# Design review: nanobody variants against ribosomal protein bL21

The surface covered by this nanobody consisted mostly of β-strands, with a few adjoining loops, on bL21, a protein of the bacterial large ribosomal subunit. All structures were predicted, and the binding outcomes were computed from them rather than measured.

Target sequence: MYAVIKTGGKQYVVEPGQVLKVEKLNLPEGSSVEFEALMVRDDNGVKVGEEAKGVKVKATVVRHGKGKKIIVFKYKAKKHYQRKYGHRQHFTELQINEIVS

Starting nanobody: EVQLVESGGGLVKPGGSLRLSCAASGFTFSDYYMAWFRQAPGKEREFVSAILTDGRGFYADSVKGRFTISRDNAKNSLYLQMNSLRAEDTAVYYCAALYDQSENGHYDYWGQGTLVTVSS

Structure prediction before any mutation:
Amino acid sequence: MYAVIKTGGKQYVVEPGQVLKVEKLNLPEGSSVEFEALMVRDDNGVKVGEEAKGVKVKATVVRHGKGKKIIVFKYKAKKHYQRKYGHRQHFTELQINEIVS
Amino acid sequence: EVQLVESGGGLVKPGGSLRLSCAASGFTFSDYYMAWFRQAPGKEREFVSAILTDGRGFYADSVKGRFTISRDNAKNSLYLQMNSLRAEDTAVYYCAALYDQSENGHYDYWGQGTLVTVSS
Repeated sequence: MYAVIKTGGKQYVVEPGQVLKVEKLNLPEGSSVEFEALMVRDDNGVKVGEEAKGVKVKATVVRHGKGKKIIVFKYKAKKHYQRKYGHRQHFTELQINEIVS
Repeated sequence: EVQLVESGGGLVKPGGSLRLSCAASGFTFSDYYMAWFRQAPGKEREFVSAILTDGRGFYADSVKGRFTISRDNAKNSLYLQMNSLRAEDTAVYYCAALYDQSENGHYDYWGQGTLVTVSS
């Protein structure tokens, strides 16, 4: 069984027991959070739209952190040299506890 | 070679207790989140419990308050204390491991399972 959820403008395929990183949520560590499923798949088939309505994905906030460092290139005209900046995407790690219909 | 080997399964009466163990080798155990899953005949595999590298445990609602997950990093071992067992706890129990820096959150390694039967 798995579901698709949307948070932080992104969609995620999730299954019970998964621990995944999503766009940062403004919630304390240990908080419970629920998502509406956009789609659910199980042994009986796929549910979407109205068929998936009312299906919830229960998760717990594990931690917040910073992802991979990405290089942001900026030019500083005053010094006539190029400068690289490290930038890391902030994330929230979620423990997917269950998918409840 | 990575190995996860479960043990401690068996037959137990309702209301009884069992303790499952999972011996791990072939990877740096302390860098991995560990979990228990179970699968009853004719059902999908379902999440039971997970324990993170910092020792925090998480539980499915169906087992919360009855099961306790723990780990011993010095022994490369994962445990599940199962109390107040019910017939619906009858399943094959699997140990699983997830690298704590994983991007996708899918479990990397799985054991072969140990059978727990709760019956009168």

Numbering runs sequentially along each chain and follows no antibody scheme. In the starting model, the binder's CDR1 touched target Val19 and Glu93, while CDR2 lay over Thr60, Val62 and Gln95 and reached Glu29. CDR3 followed the target from Glu15 to Val19, and the framework added contacts that included Phe37 and Phe47 against target Gly17. Each variant was made from the best design at that point, called the current lead.

## R56K

Per the model, R56K probably enhanced recognition of the target. In CDR2, Arg56 had formed a salt bridge with target Glu29, rested against Val62 and hydrogen-bonded to its backbone. Lysine kept only the salt bridge, and the pose shifted. Binder Asp61 gained a hydrogen bond to target Ser32, and binder Lys64 gained one to the backbone of Gly30.

The shift also took binder Tyr33 off target Val19, took binder Glu44 off Met1, and brought binder Glu46 near the like-charged Glu98. Any benefit may have come from the new seating as a whole. This variant became the current lead.

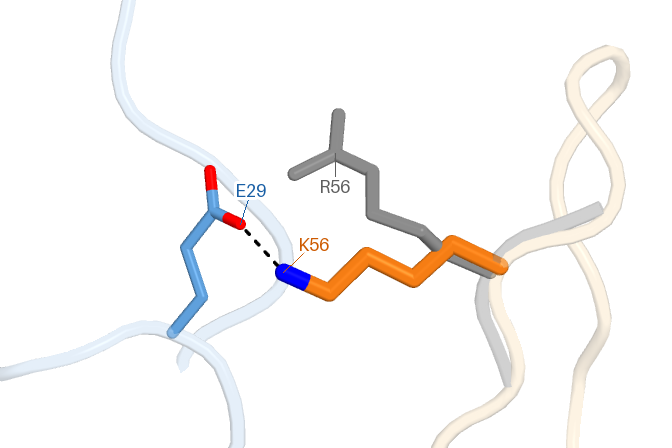
R56K is shown near target Glu29 with the old binder laid onto the new pose, the old side chain in gray, the new in orange and the target's residues in blue. In every panel, a dashed line is a polar contact in that particular model; the text counts only contacts that most of the models share.

## F58I

Compared with the current lead, the binder carrying F58I showed a gain in predicted affinity. Both side chains at this CDR2 position lay against target Thr60 and Val62, so the contacts alone did not explain the gain. The compact, branched isoleucine may have fitted that patch more comfortably. F58I was carried forward alongside R56K.

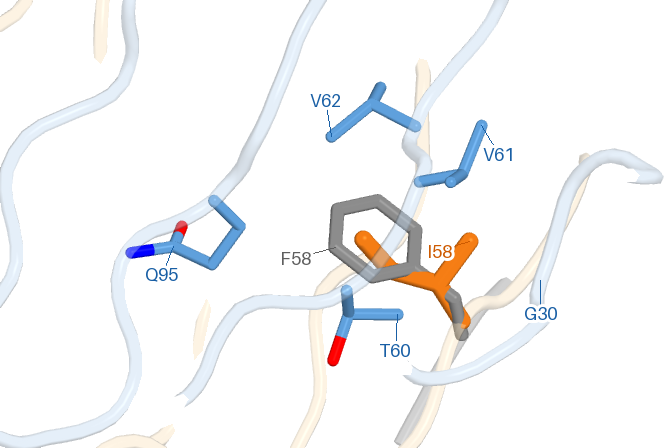
F58I is shown with target Gly30, Thr60, Val61, Val62 and Gln95.

## Y59N

With Y59N, the binder was expected to bind less tightly. Tyr59 in CDR2 had only grazed target Thr60, and asparagine made similarly faint contact with Gly30 and Thr60. However, the neighboring binder Ile58 lost its packing against Thr60, which suggested that the tyrosine helped position it. Tyr59 was retained.

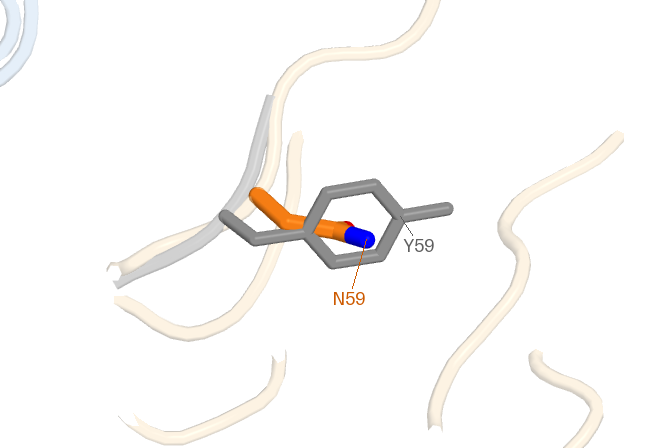
Y59N is shown in close-up, with no target residue near enough to be drawn.

## G105T

The model indicated that G105T probably impaired recognition. Gly105 in CDR3 had made a backbone-to-backbone hydrogen bond with target Val19. Threonine preserved it and added a hydrogen bond to target Gln18, but the backbone of binder Asn104 lost its own bond to Gln18. Adding a branched side chain where there had been none may have strained the loop. The mutation was dropped.

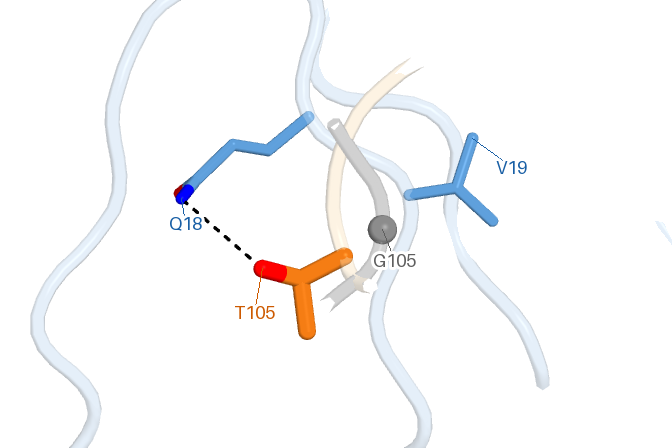
G105T is shown beside target Gln18 and Val19.

## K56R and H106N

Relative to the current lead, the binder carrying K56R and H106N showed a loss of computed affinity. Arg56 kept lysine's contacts with target Glu29 and regained the hydrogen bond to the Val62 backbone. In CDR3, His106 had lain against target Glu15 and Gln18, whereas asparagine scarcely reached Gln18. Binder Asn104 also lost its backbone bond to Gln18. Either mutation could have contributed, and neither was kept.

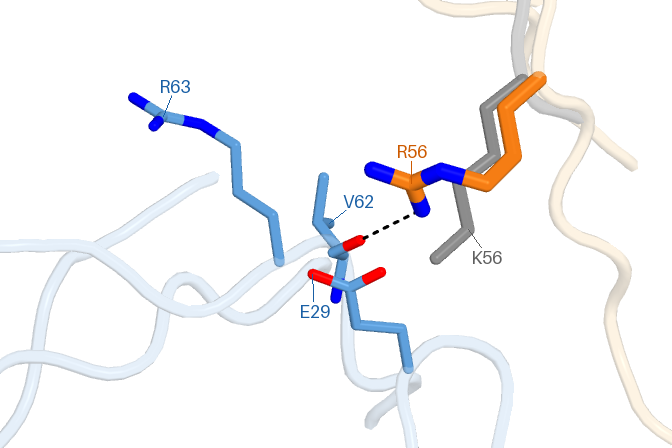
K56R is shown with target Glu29, Val62 and Arg63.

## K56D

With K56D, weaker binding was expected. Binder Lys56 had both packed against target Glu29 and formed a salt bridge with it. Aspartate put a negative charge beside that carboxylate, probably turning attraction into repulsion. The current lead kept its lysine.

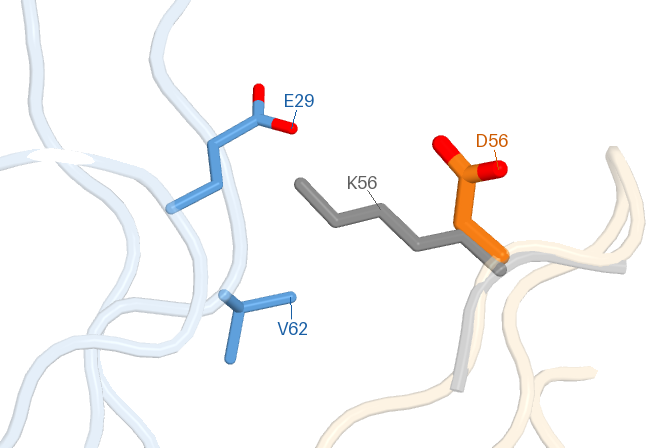
K56D is shown near target Glu29 and Val62.

## Y33E

Per the model, Y33E probably impaired recognition severely. Tyr33 in CDR1 had hydrogen-bonded to target Arg63 and Glu93 and rested against Glu93. The variant could not be placed reliably on the target, so its contacts were unknown. Losing the ring and bringing an acid toward Glu93 were plausible causes. The mutation was discarded.

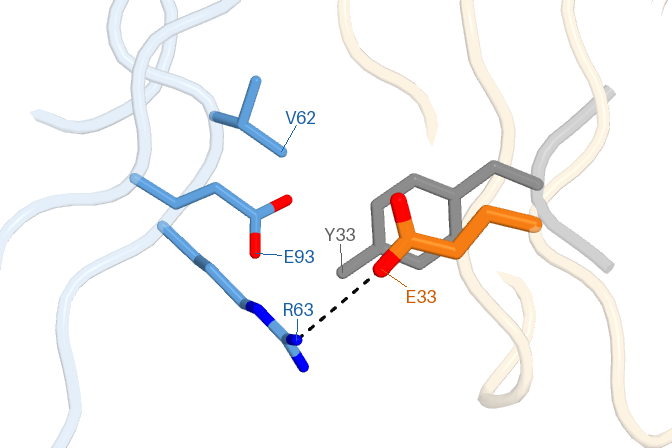
Y33E is shown with target Val62, Arg63 and Glu93.

## I58T

Against the current lead, the binder carrying I58T showed a large loss of predicted affinity. Isoleucine had covered target Thr60 and Val62, while threonine touched Gln95 instead. The framework hydrogen bonds to target Ser32 and Gly30 disappeared, as did the close approach of binder Glu46 to target Glu98. The smaller, more polar side chain apparently failed to hold the same seating, and Ile58 stayed.

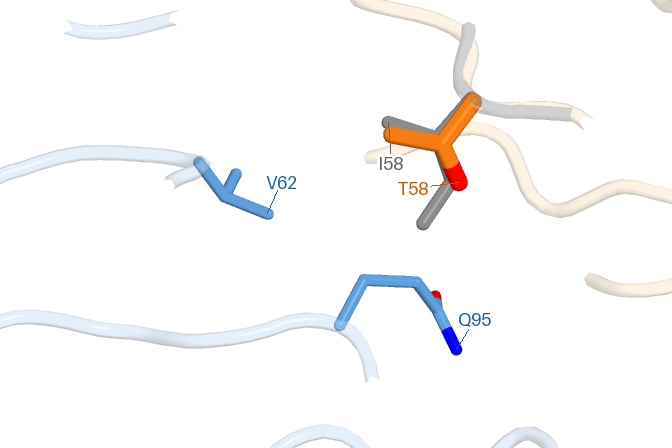
I58T is shown near target Val62 and Gln95, with the old binder laid onto the new pose.

## K56T

With K56T, the binder was expected to hold the target less tightly. The short, neutral threonine lost lysine's salt bridge and packing with target Glu29 and found no stable contact in exchange. Read alongside K56D, this suggested that avoiding repulsion was not enough and that reaching Glu29 with a positive charge mattered. The current lead was unchanged.

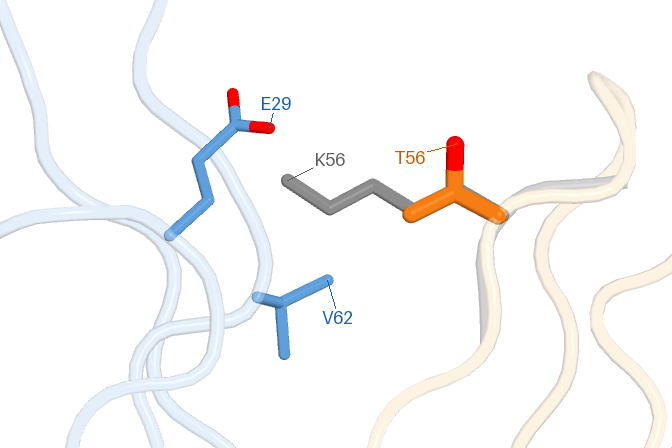
K56T is shown beside target Glu29 and Val62.

## H106Y

According to the model, H106Y probably weakened recognition. Like histidine, tyrosine at this CDR3 position packed against target Glu15 and Gln18, and it added a hydrogen bond to Glu15. The contacts therefore did not explain the decline, and an extra hydrogen bond was no guarantee of a better prediction. His106 was retained.

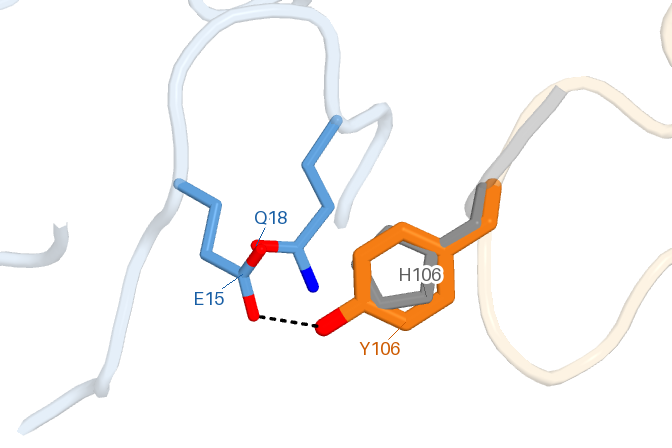
H106Y is shown with target Glu15 and Gln18.

## Y33R and I58Y

In comparison to the current lead, the binder carrying Y33R and I58Y showed a gain in modelled affinity. Arg33 replaced tyrosine's hydrogen bonds to target Arg63 and Glu93 with a salt bridge to Glu93 and packing on Val19, although it sat near the positive Arg63. Tyr58 kept isoleucine's contact with target Val62, gave up Thr60, and both touched and hydrogen-bonded to Gln95.

Elsewhere, binder Lys56 lost its packing on target Glu29 but kept the salt bridge, binder Asn104 lost its bond to Gln18, and binder Tyr107 came off Val19. The new interactions presumably outweighed these losses, though neither mutation could be credited alone. Both joined Lys56 in the current lead.

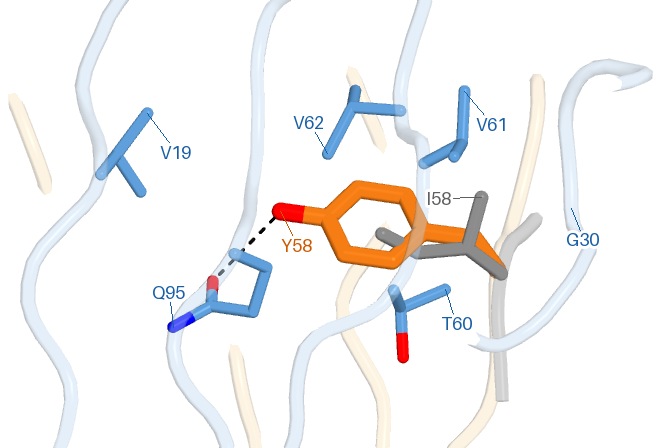
I58Y is shown among target Val19, Gly30, Thr60, Val61, Val62 and Gln95.

## Y58E

With Y58E, the binder was expected to bind far less tightly. Glutamate still touched target Val62 but lost the packing and hydrogen bond with Gln95, and binder Arg33 came off target Val19. A carboxylate is costly to remove from water and was probably a poor substitute for a ring beside valine. Tyr58 stayed.

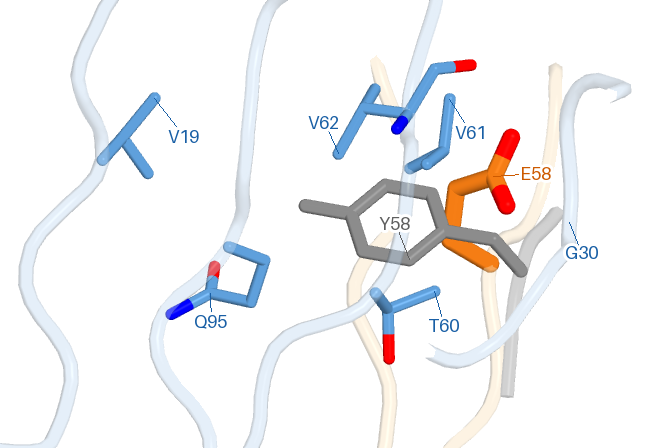
Y58E is shown with nearby target residues including Thr60, Val62 and Gln95.

## Y58F and N104G

Per the model, Y58F together with N104G probably impaired recognition. Lacking the hydroxyl, Phe58 left target Gln95 and lay against Glu29, Gly30, Thr60 and Val62. Asn104 in CDR3 had only brushed target Gln18 and Val19, and glycine brushed Val19 alone.

Binder Asp100 and Glu103 gained salt bridges to target Arg63 and Lys21, respectively, while target Val19 gained contact with binder Tyr107 and lost it with Arg33. Losing the Gln95 bond may have mattered, but the two mutations were not separated. Neither was carried forward.

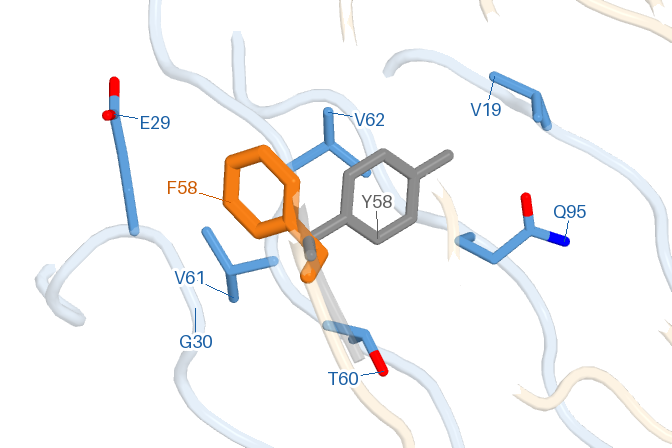
Y58F is shown with target residues including Glu29, Gly30, Thr60, Val62 and Gln95.

## Y58W

Compared with the current lead, the binder carrying Y58W showed a large drop in predicted affinity. Tryptophan covered target Thr60 and Val62 but lacked tyrosine's contacts with Gln95, and binder Arg33 again lost target Val19. The bulkier indole seemed unable to reproduce tyrosine's fit or the placement of its polar group. The mutation was set aside.

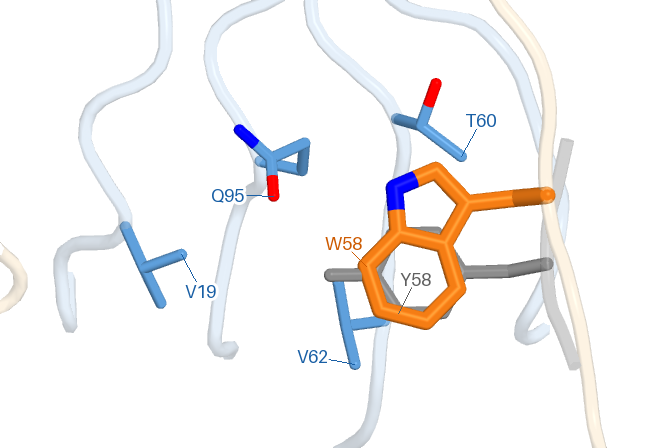
Y58W is shown with target Val19, Thr60, Val62 and Gln95.

## R33W

With R33W, much weaker binding was expected. Tryptophan spread across target Val19, Val62, Arg63 and Glu93 but could not replace the salt bridge to Glu93. Binder Leu52 gained contact with target Arg63, while binder Tyr58 moved its packing and hydrogen bond from Gln95 to Glu29. Broader packing apparently did not make up for the disturbed polar pairings, and Arg33 was retained.

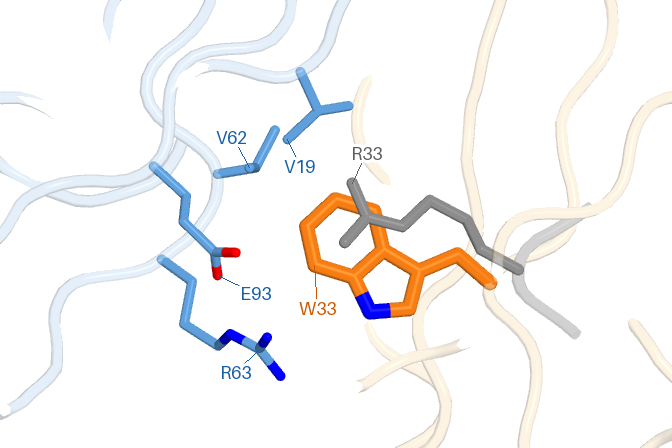
R33W is shown with target Val19, Val62, Arg63 and Glu93.

## L98V and Y107R

The model indicated that L98V with Y107R probably impaired recognition greatly. In CDR3, Leu98 had rested on target Val19 and Tyr107 had hydrogen-bonded to target Gln95. No dependable binding pose emerged for the variant. Shortening the leucine and exchanging an aromatic ring for a flexible cation could each have done harm, and both mutations were discarded.

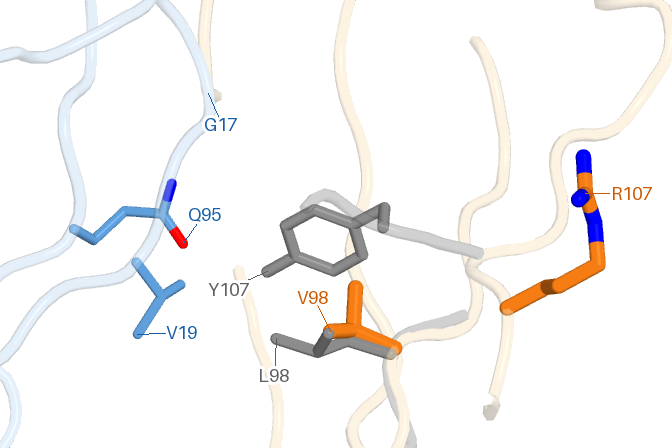
L98V and Y107R are shown near target Gly17, Val19 and Gln95, with the variant laid onto the earlier design's pose.

## Y58F and H106P

Relative to the current lead, the binder carrying Y58F and H106P lost computed affinity. Phe58 again traded target Gln95 for Glu29, Gly30 and Thr60 while keeping Val62. Pro106 only grazed target Gln18, giving up histidine's packing there and on Glu15, and may also have constrained CDR3.

The salt bridges from binder Asp100 and Glu103 to target Arg63 and Lys21 appeared again. Binder Asn104 met target Leu20, and binder Arg33 left Val19. The decline could not be assigned to either mutation, and the current lead stood.

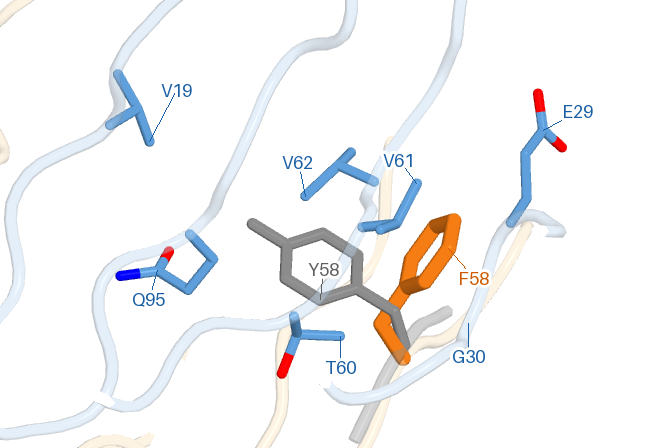
Y58F is shown among target residues including Val19, Glu29, Val62 and Gln95.

## R33N and Y58F

With R33N and Y58F, the binder was expected to bind less tightly. The short Asn33 barely reached target Arg63 and lost arginine's contacts with Glu93 and Val19. Phe58 lay against target Glu29, Gly30 and Val62 without engaging Gln95. Each position lost a polar partner, so their shares of the decline were unresolved. Neither mutation was kept.

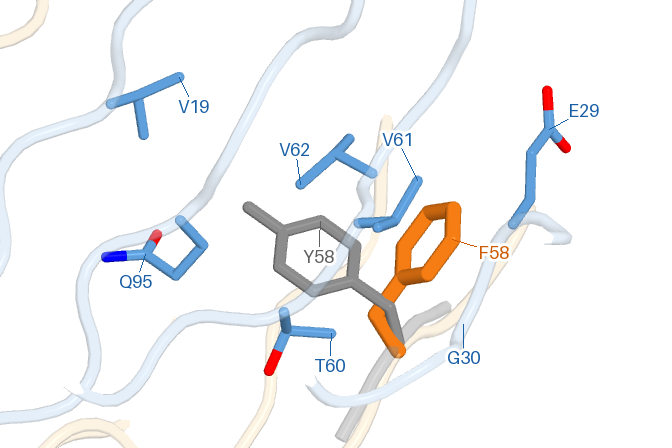
Y58F is shown beside target residues including Glu29, Gly30, Val62 and Gln95.

## The design carrying Y33R, R56K and F58Y

The best design of the series differed from the start by Y33R, R56K and F58Y. It ranked far above the start in predicted binding, and its interface was modelled with confidence.

Final sequence: EVQLVESGGGLVKPGGSLRLSCAASGFTFSDYRMAWFRQAPGKEREFVSAILTDGKGYYADSVKGRFTISRDNAKNSLYLQMNSLRAEDTAVYYCAALYDQSENGHYDYWGQGTLVTVSS

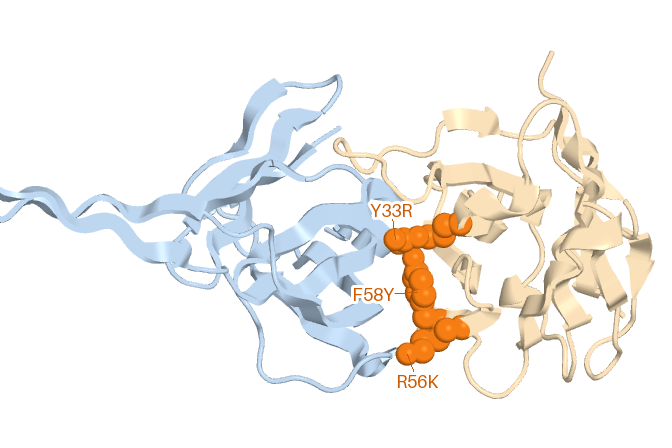
The whole final complex is shown with the target in pale blue, the binder in pale orange and the side chains that differ from the start as orange spheres.

## What the predictions favored on this surface

The predictions favored long, positive binder side chains facing two target acids: Lys56 at Glu29 and Arg33 at Glu93. Lysine did better than arginine at position 56, so charge was not the only consideration. At binder position 58, they favored a moderately sized, largely nonpolar side chain over target Val62, either isoleucine alongside Tyr33 or, better as a pair, tyrosine alongside Arg33, with Tyr58 also bonding to target Gln95.

In CDR3, the favored design kept Leu98 and the Gly105 backbone on target Val19, His106 against target Glu15 and Gln18, and Tyr107 bonded to target Gln95. Every variant that altered this loop fared worse, although several carried a second mutation. Binder Phe37, Phe47 and Leu52 supplied further packing, and Asp61 and Lys64 supplied hydrogen bonds, but none of these was varied.

The predictions argued against acids at binder positions 33, 56 and 58, tryptophan at 33 or 58, threonine at 56, 58 or 105, asparagine at 59 and tyrosine at 106. Overall, they favored covering target Val19 and Val62 while pairing with Glu29, Glu93 and Gln95, and extra contacts elsewhere did not rescue variants that gave up those pairings.